Biochemist: The target is a bacterial protein of the 4'-phosphopantetheinyl transferase superfamily.

Target sequence: MSYARPMQPALEASPSLWRPLHETDGATVFHVDLMPDAPRETEALGWLDAAERSRRDRFLYPRPRREFTLCRAALRSLLCRELGCCNAELSFETAKFGKPFARVGGVPVPAAVNVSHTCPHCLIELAPRGRIGVDVEERSTKRSLNDYIRLLFAPEERAELEKSRGRGRIELFYRLWTLKEAAIKAAGAGLSIDPAGFEIPPGLVRGERTGVFSFPDTPEVRWRLENIGNARFAAAIARESVESADRPVRRKT

Starting minibinder: MGSPENFKLADRLAEFVKEGDVEKMKEAFREYLKQGNLWITDEEEADELYEAIVERAKKLAKR

Computed backbone of the complex, before any changes:
Amino acid sequence: MSYARPMQPALEASPSLWRPLHETDGATVFHVDLMPDAPRETEALGWLDAAERSRRDRFLYPRPRREFTLCRAALRSLLCRELGCCNAELSFETAKFGKPFARVGGVPVPAAVNVSHTCPHCLIELAPRGRIGVDVEERSTKRSLNDYIRLLFAPEERAELEKSRGRGRIELFYRLWTLKEAAIKAAGAGLSIDPAGFEIPPGLVRGERTGVFSFPDTPEVRWRLENIGNARFAAAIARESVESADRPVRRKT
Amino acid sequence: MGSPENFKLADRLAEFVKEGDVEKMKEAFREYLKQGNLWITDEEEADELYEAIVERAKKLAKR
Repeated sequence: MSYARPMQPALEASPSLWRPLHETDGATVFHVDLMPDAPRETEALGWLDAAERSRRDRFLYPRPRREFTLCRAALRSLLCRELGCCNAELSFETAKFGKPFARVGGVPVPAAVNVSHTCPHCLIELAPRGRIGVDVEERSTKRSLNDYIRLLFAPEERAELEKSRGRGRIELFYRLWTLKEAAIKAAGAGLSIDPAGFEIPPGLVRGERTGVFSFPDTPEVRWRLENIGNARFAAAIARESVESADRPVRRKT
Repeated sequence: MGSPENFKLADRLAEFVKEGDVEKMKEAFREYLKQGNLWITDEEEADELYEAIVERAKKLAKR
């Protein structure tokens, strides 16, 4: 009757921490529900390491504390599954502007990760390699959009927003902004890129789901942008396209 | 509280840059942090964000 082996079957077997949201060539996106839920929050605590629990305790307000806990647990669960590692081997460092970098056994992993949240939604984007970005926004009616349009959008984009009215204008605003923010995050630029200094591809402005994009200052770097929004939120992903300048190779065997 | 608010705060801080009013800049940033939508837990992270917003505000103030 000795020592029963420790078991945490709810943590290992439960998809309650995340759900698949979107899959595209080269990237997968997962949704994390950030709403209060004592059972999920308890499970999530079991995933966090000592450094993460210490960081959790430093949040002054309950909402970001809960959101961090749920999102980090989901990220750990996903990476353990995708990398085939145990949770104890997984650690994170924080890069510029809070972007997490994962390590397994102290070694940086090749998998790319990006996270965005707008309560009660968190999106986690994973890719096997490369630079990626994800953004999610609530389509808030409380934000005065006019205060932001000149700050965030190029002249042609502002013209389209000025033609739009009511709910259509709100939808367009957040669709364009999530696309811009996903691209900026993928580039790792923070506030150094002026969002009003570049345009979202016109097809995406008109409502197409995907498009190819380059920042004006780096036209040789190509990004694949995708609108992944739905009725509940605006959202977008960006992923760097890696192509040789000497080889226009597409779909070759 | 996403990235649009960072750009709006930079625009607001540009006026304080023109006035040389560092204390108003810091106060505005502390109020921004109190809104509770940011996943910032220590002074180094907060300082990093503040400096990025101020750097953009300085560029705007030169216009």

Structural biologist: All structures and binding outcomes here are computed, and none has been checked by experiment.

Biochemist: The first step changes the binder's Leu38 to Gly. What does the leucine touch?

Structural biologist: It sits in a loop, just grazing the target's Phe59 and Pro64. The substitution underperforms in silico. Glycine makes no steady contact, and nearby the binder's Asn37 loses its hydrogen bond to target Arg63, while Trp39 leaves target Pro64. Glycine probably loosens the loop that positions them.

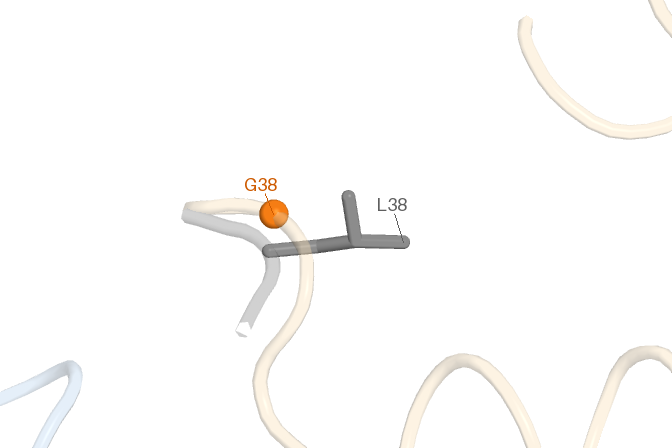
Leu38 to Gly, with no target residue close enough to draw; close-ups show the old side chain gray, the new one orange and target residues blue. These views use one predicted model apiece and draw its polar contacts as dashes; a bond that most other predictions lack is treated as absent in the text.

Biochemist: What about Lys8 to Met, in the binder's first helix?

Structural biologist: Lys8 forms a salt bridge with the target's Asp147 and rests against Tyr148. Computed binding is essentially unchanged. Methionine lies against both and reaches Leu151, so nonpolar contact may offset the lost charge pair. The starting sequence remains the working design.

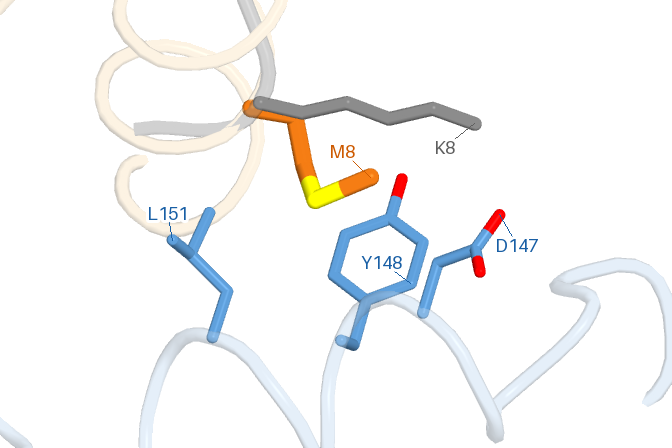
Lys8 to Met, with target Asp147, Tyr148 and Leu151.

Biochemist: And Phe7 to Trp, next door?

Structural biologist: Phe7 nestles among the target's Leu152, Trp177, Leu191 and Pro195. This is a predicted gain, and Trp7 enters the working design. It keeps those partners and adds Leu151, suggesting that the larger ring fills this hydrophobic patch better. The binder's Arg56 also trades its salt bridge with target Asp194 for hydrogen bonds to the backbone of Leu191 and Ser192.

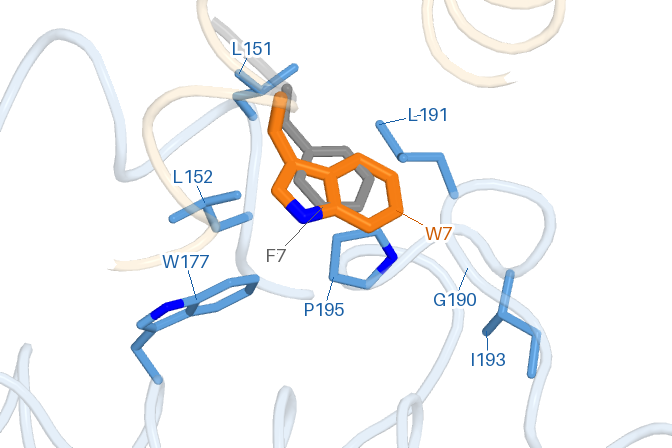
Phe7 to Trp, with target residues including Leu151, Leu152, Trp177, Leu191 and Pro195.

Biochemist: How does Gly2 to Ala fare, near the binder's N-terminus?

Structural biologist: Gly2 only brushes the target's Glu137. The prediction hardly moves, so glycine stays. Alanine finds no lasting partner, and its methyl group apparently adds little.

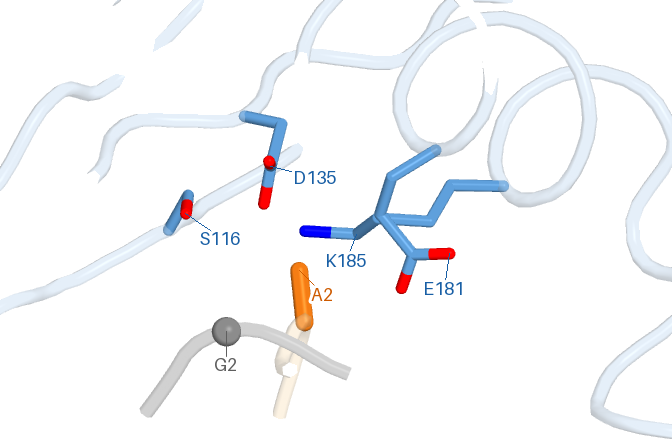
Gly2 to Ala, with the old binder laid onto the new pose, beside target Ser116, Asp135, Glu181 and Lys185.

Biochemist: In the binder's third helix, what happens with Ile53 to Arg?

Structural biologist: Ile53 makes marginal contact with the target's Leu191. The result is a large predicted loss. The complex cannot be modeled with confidence, so any explanation is tentative, but a charged side chain may disturb the binder's own packing or sit poorly beside that leucine.

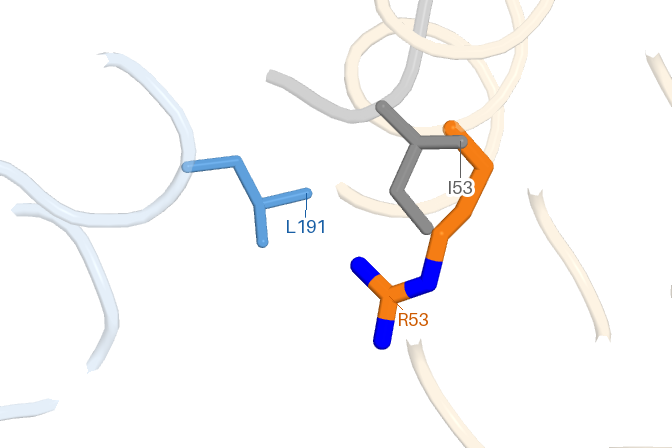
Ile53 to Arg, with target Leu191.

Biochemist: Now two binder substitutions together, Asp11 to Trp and Arg63 to Tyr?

Structural biologist: Asp11 lies against the target's Leu151, and the binder's terminal Arg63 is near the like-charged target Arg150. Computed binding goes down sharply. Trp11 touches Asp147 and Leu151, Tyr63 has no steady partner, and the binder's Leu60 loses Leu151. The bulky tryptophan might displace Leu60, but either substitution could be responsible.

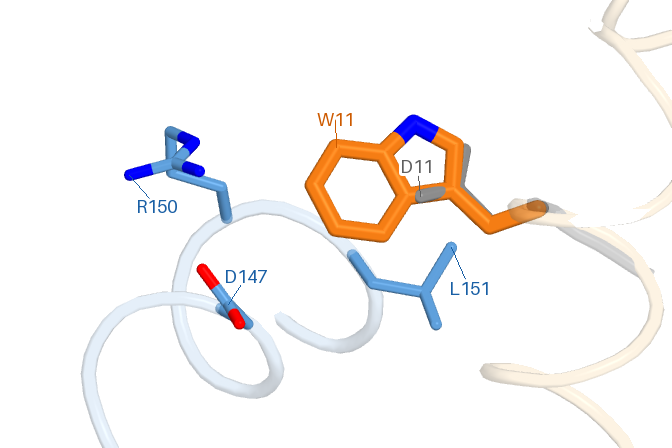
Asp11 to Trp, with target Asp147, Arg150 and Leu151.

Biochemist: What does Pro4 to Arg do in the binder's first helix?

Structural biologist: Pro4 sits against the target's Tyr148 and Trp177. The substitution is computed to be unfavorable. Arginine keeps both contacts and forms a salt bridge with Glu137, but also comes close to Arg143. Repulsion, plus the cost of placing a charge among aromatic rings, may outweigh the new pairing.

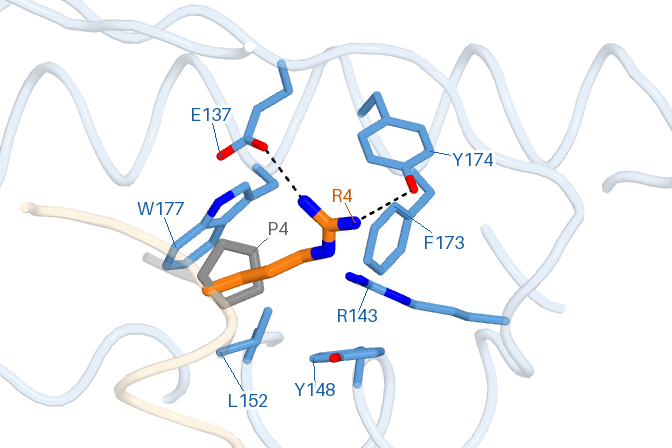
Pro4 to Arg, with target residues including Glu137, Arg143, Tyr148 and Trp177.

Biochemist: Back at binder position 53, what about Ile53 to Lys?

Structural biologist: The isoleucine again offers only its light touch on target Leu191. Lysine underperforms in silico by a wide margin. It makes no steady contact, and the binder's Asn6 and Arg56 both lose interactions with Leu191, although Trp7 gains a hydrogen bond to target Glu181. Given the arginine result, I suspect this hydrophobic residue supports the helix arrangement in a way long, positive side chains cannot.

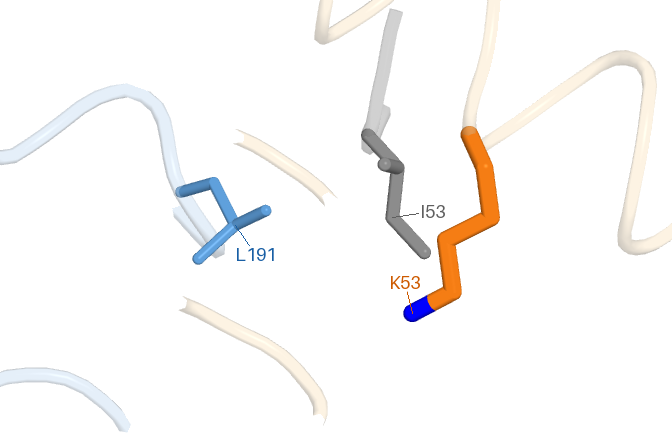
Ile53 to Lys, with target Leu191.

Biochemist: And the binder's Pro4 to Met?

Structural biologist: Proline's contacts are still the target's Tyr148 and Trp177. Methionine is expected to enhance affinity, and joins Trp7 in the working design. It retains both contacts and extends to Arg143, Leu152, Phe173 and Tyr174. A flexible, uncharged chain seems to fill this largely aromatic pocket without arginine's electrostatic cost.

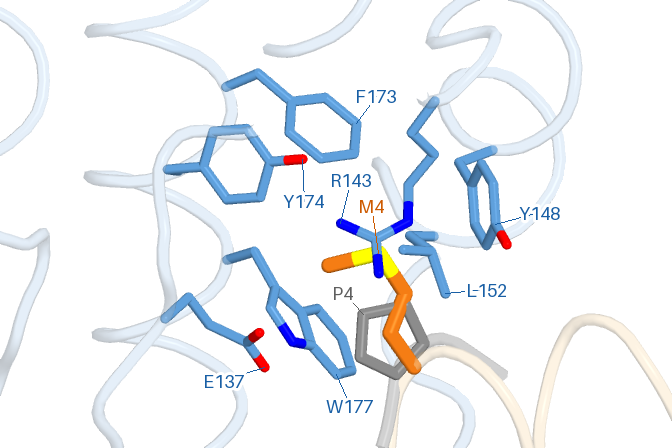
Pro4 to Met, with target residues including Arg143, Tyr148, Leu152, Phe173, Tyr174 and Trp177.

Biochemist: What if the binder takes Glu5 to Asp together with Leu38 to Gly?

Structural biologist: Glu5 pairs with the target's Arg143, and Leu38 skims Phe59 and Pro64. The pair is computed to be strongly unfavorable. Asp5 keeps the salt bridge and hydrogen-bonds to Tyr148, while Gly38 just brushes Phe59. Gly38 was already a predicted loss alone and probably contributes, but the contacts don't explain a drop this large, and Asp5's share is unknown.

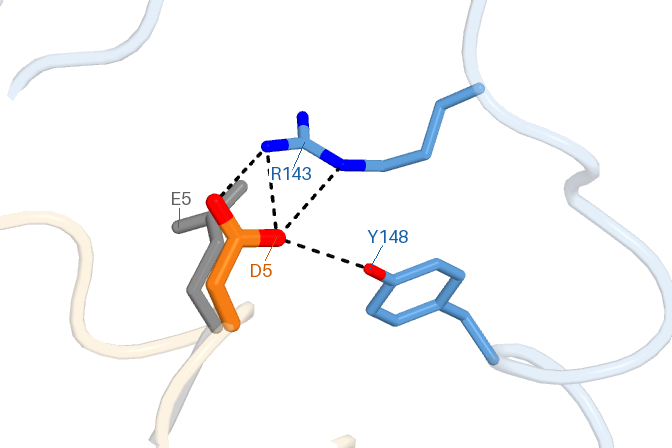
Glu5 to Asp, with target Arg143 and Tyr148.

Biochemist: How about the binder's Trp7 to Ile?

Structural biologist: Trp7 contacts the target's Leu152, Trp177, Leu191 and Pro195. Computed binding goes down. Isoleucine keeps the leucines and proline but misses Trp177, and the binder's Met4 shifts from target Arg143, Tyr148 and Phe173 toward Lys180 and Glu181. Being hydrophobic seems insufficient here; a broad ring may also hold the helix in place.

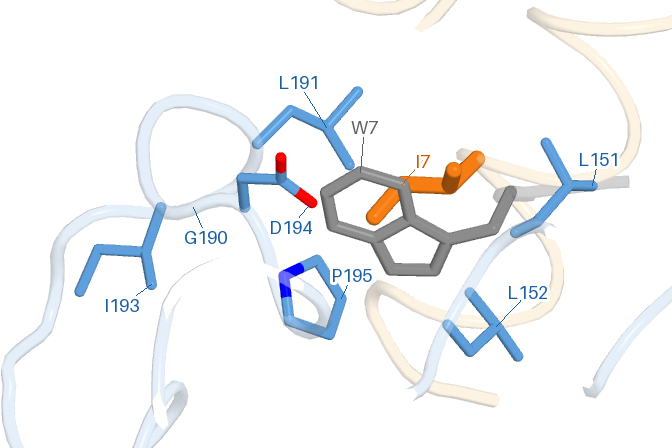
Trp7 to Ile, with target residues including Leu152, Leu191 and Pro195.

Biochemist: Elsewhere on the binder, what of Thr41 to Asp with Glu45 to Asn?

Structural biologist: Thr41, in the loop, rests against the target's Arg55, Arg58 and Phe59, while Glu45, in the third helix, forms a salt bridge with Arg55. Together they give a predicted loss. Asp41 takes over that bridge, Asn45 has no steady partner, and the binder's Trp39 loses target Pro64 and Glu67. Relocating the charge may pull the loop out of position, though the two effects can't be separated.

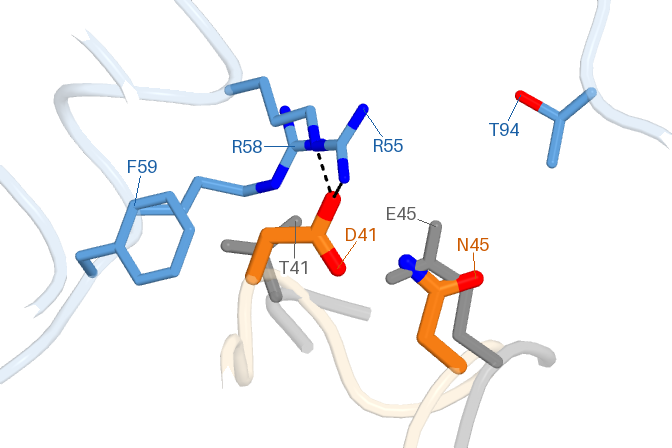
Thr41 to Asp and Glu45 to Asn, with target Arg55, Arg58, Phe59 and Thr94.

Biochemist: And the binder's Asn37 to Phe combined with Glu45 to Lys?

Structural biologist: Asn37 hydrogen-bonds to the target's Arg63, and Glu45 still pairs with Arg55. This combination is expected to reduce affinity. Phe37 merely grazes target His117, and Lys45 lies against Thr94. Giving up both polar links to arginines is a plausible cause, but neither substitution can be singled out.

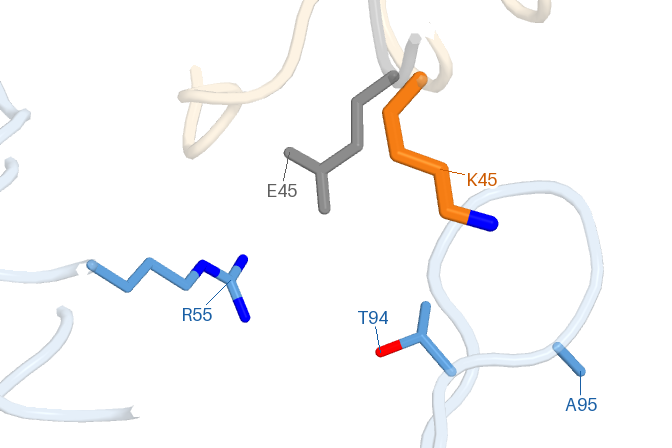
Glu45 to Lys, with target Arg55, Thr94 and Ala95.

Biochemist: What happens with the binder's Thr41 to Phe?

Structural biologist: Threonine has its usual target neighbors, Arg55, Arg58 and Phe59. The predicted loss is large. Phenylalanine touches the same residues, and the binder's Asp42 gains a salt bridge to Arg58. However, backbone hydrogen bonds vanish between binder Trp39 and target Arg55, and between binder Glu48 and target Phe97. The ring is probably too bulky for the loop to seat properly.

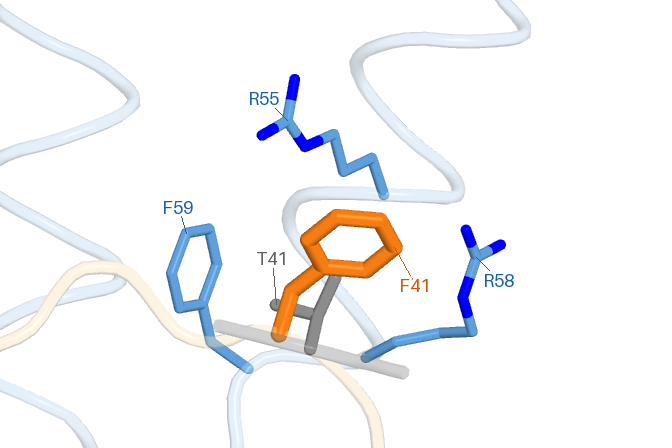
Thr41 to Phe, with target Arg55, Arg58 and Phe59.

Biochemist: Returning to the first helix, what about Trp7 to Tyr?

Structural biologist: The binder's tryptophan lies among target Leu152, Trp177, Leu191 and Pro195. Tyrosine performs about equally in silico, so Trp7 stays. It keeps all these partners, although the binder's Arg56 loses its hydrogen bonds to the target backbone. Both rings seem large enough, and since phenylalanine trailed tryptophan, their extra reach or polar group may help.

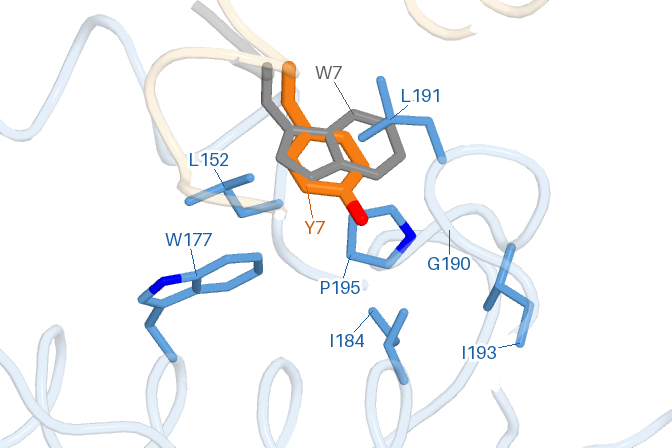
Trp7 to Tyr, with target residues including Leu152, Trp177, Leu191 and Pro195.

Biochemist: And Thr41 to Val in the binder's loop?

Structural biologist: Starting again from threonine against target Arg55, Arg58 and Phe59, the substitution is computed to be neutral, and Thr41 is retained. Valine, similar in shape, preserves those contacts, suggesting that compactness matters more than the hydroxyl. The salt bridge from binder Asp42 to Arg58 reappears without evident benefit.

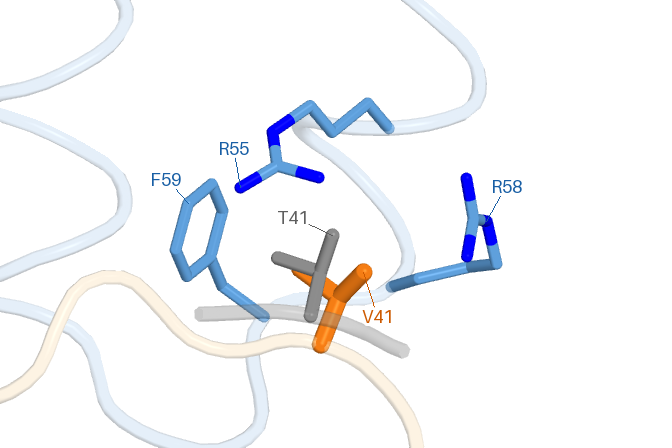
Thr41 to Val, with target Arg55, Arg58 and Phe59.

Biochemist: What does the binder's Asp11 to Glu do?

Structural biologist: Asp11 touches the target's Leu151. There is no clear predicted change, and the working design keeps aspartate. Glutamate makes the same contact, while the binder's Lys8 swaps its salt bridge with target Asp147 for a hydrogen bond to that residue's backbone. Binder Trp7 gains target Ile193 and binder Leu60 loses Leu151, so the shifts may cancel.

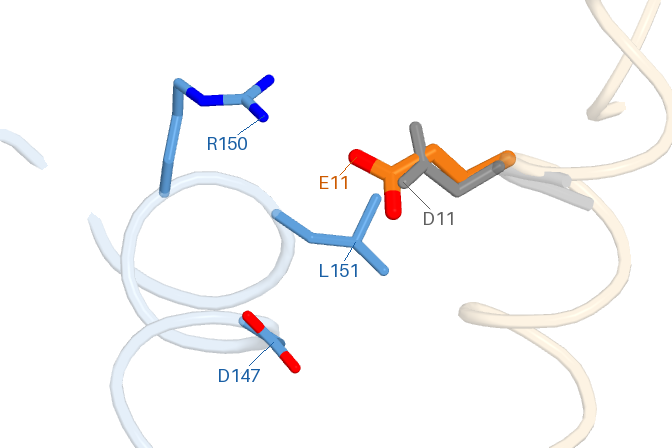
Asp11 to Glu, with target Asp147, Arg150 and Leu151.

Biochemist: Suppose Asp11 to Glu comes with Arg56 to Lys, in the binder's third helix?

Structural biologist: Asp11 rests on target Leu151, while Arg56 hydrogen-bonds to the backbone of Leu191 and Ser192 and lies against Asp194. The pair outperforms the working design in silico, and both are kept. Glu11 stays on Leu151, and Lys56 only grazes Ser192. Binder Trp7 shifts from target Leu191 toward Asp194, and binder Asp42 pairs with target Arg58. Glu11 alone was neutral, which points to Lys56 or the combination, but the contacts offer no clear explanation.

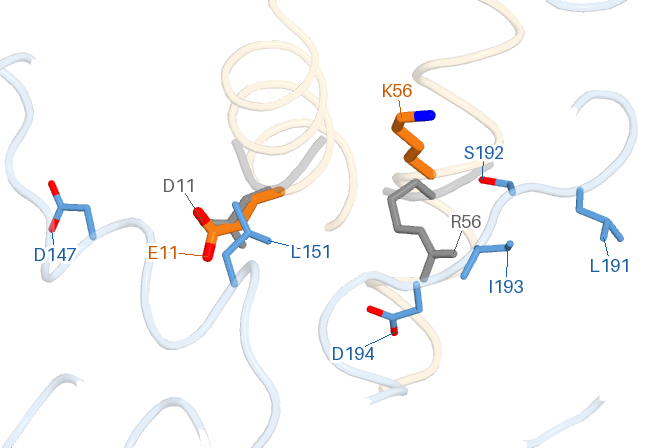
Arg56 to Lys and Asp11 to Glu, with target Asp147, Leu151, Leu191, Ser192, Ile193 and Asp194.

Biochemist: Which design is best overall?

Structural biologist: That one, carrying Met4, Trp7, Glu11 and Lys56. It far outperforms the starting design in silico, and its interface is predicted with confidence.

Final sequence: MGSMENWKLAERLAEFVKEGDVEKMKEAFREYLKQGNLWITDEEEADELYEAIVEKAKKLAKR

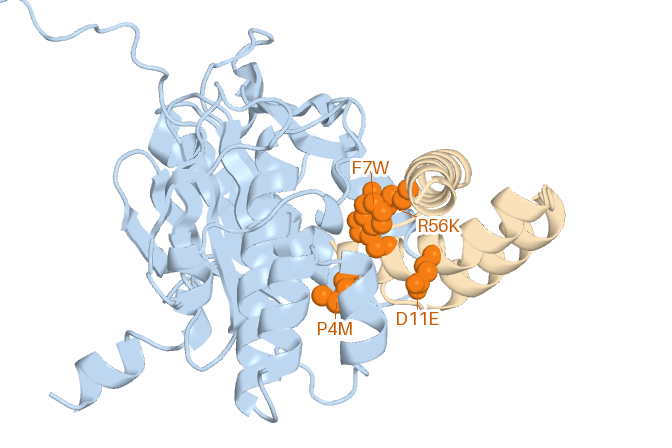
The final complex, with the target pale blue, the binder pale orange and side chains that differ from the start as orange spheres.

Biochemist: So what does this target want from a binder?

Structural biologist: The predictions favor two anchoring regions. In the binder's first helix, position 4 suits a long, uncharged side chain like methionine against target Tyr148, Leu152, Phe173 and Trp177. Position 7 suits tryptophan or tyrosine near Leu152 and Pro195. Beside them, binder Glu5 pairs with target Arg143, while position 8 tolerates lysine or methionine and position 11 either acid.

In the binder's loop, Trp39, never itself substituted, lies among target Phe59, Pro64, Glu67, Phe68, Cys71 and His117. The models favor supporting it with leucine at 38, compact threonine or valine at 41, and probably an acid at 45 facing target Arg55. In the third helix, they prefer isoleucine at 53 and, at least alongside Glu11, lysine at 56.

They disfavor arginine at 4, isoleucine at 7, glycine at 38, a bulky ring at 41 and positive charge at 53. A new salt bridge alone does not ensure a predicted gain, especially when the anchors lose contacts.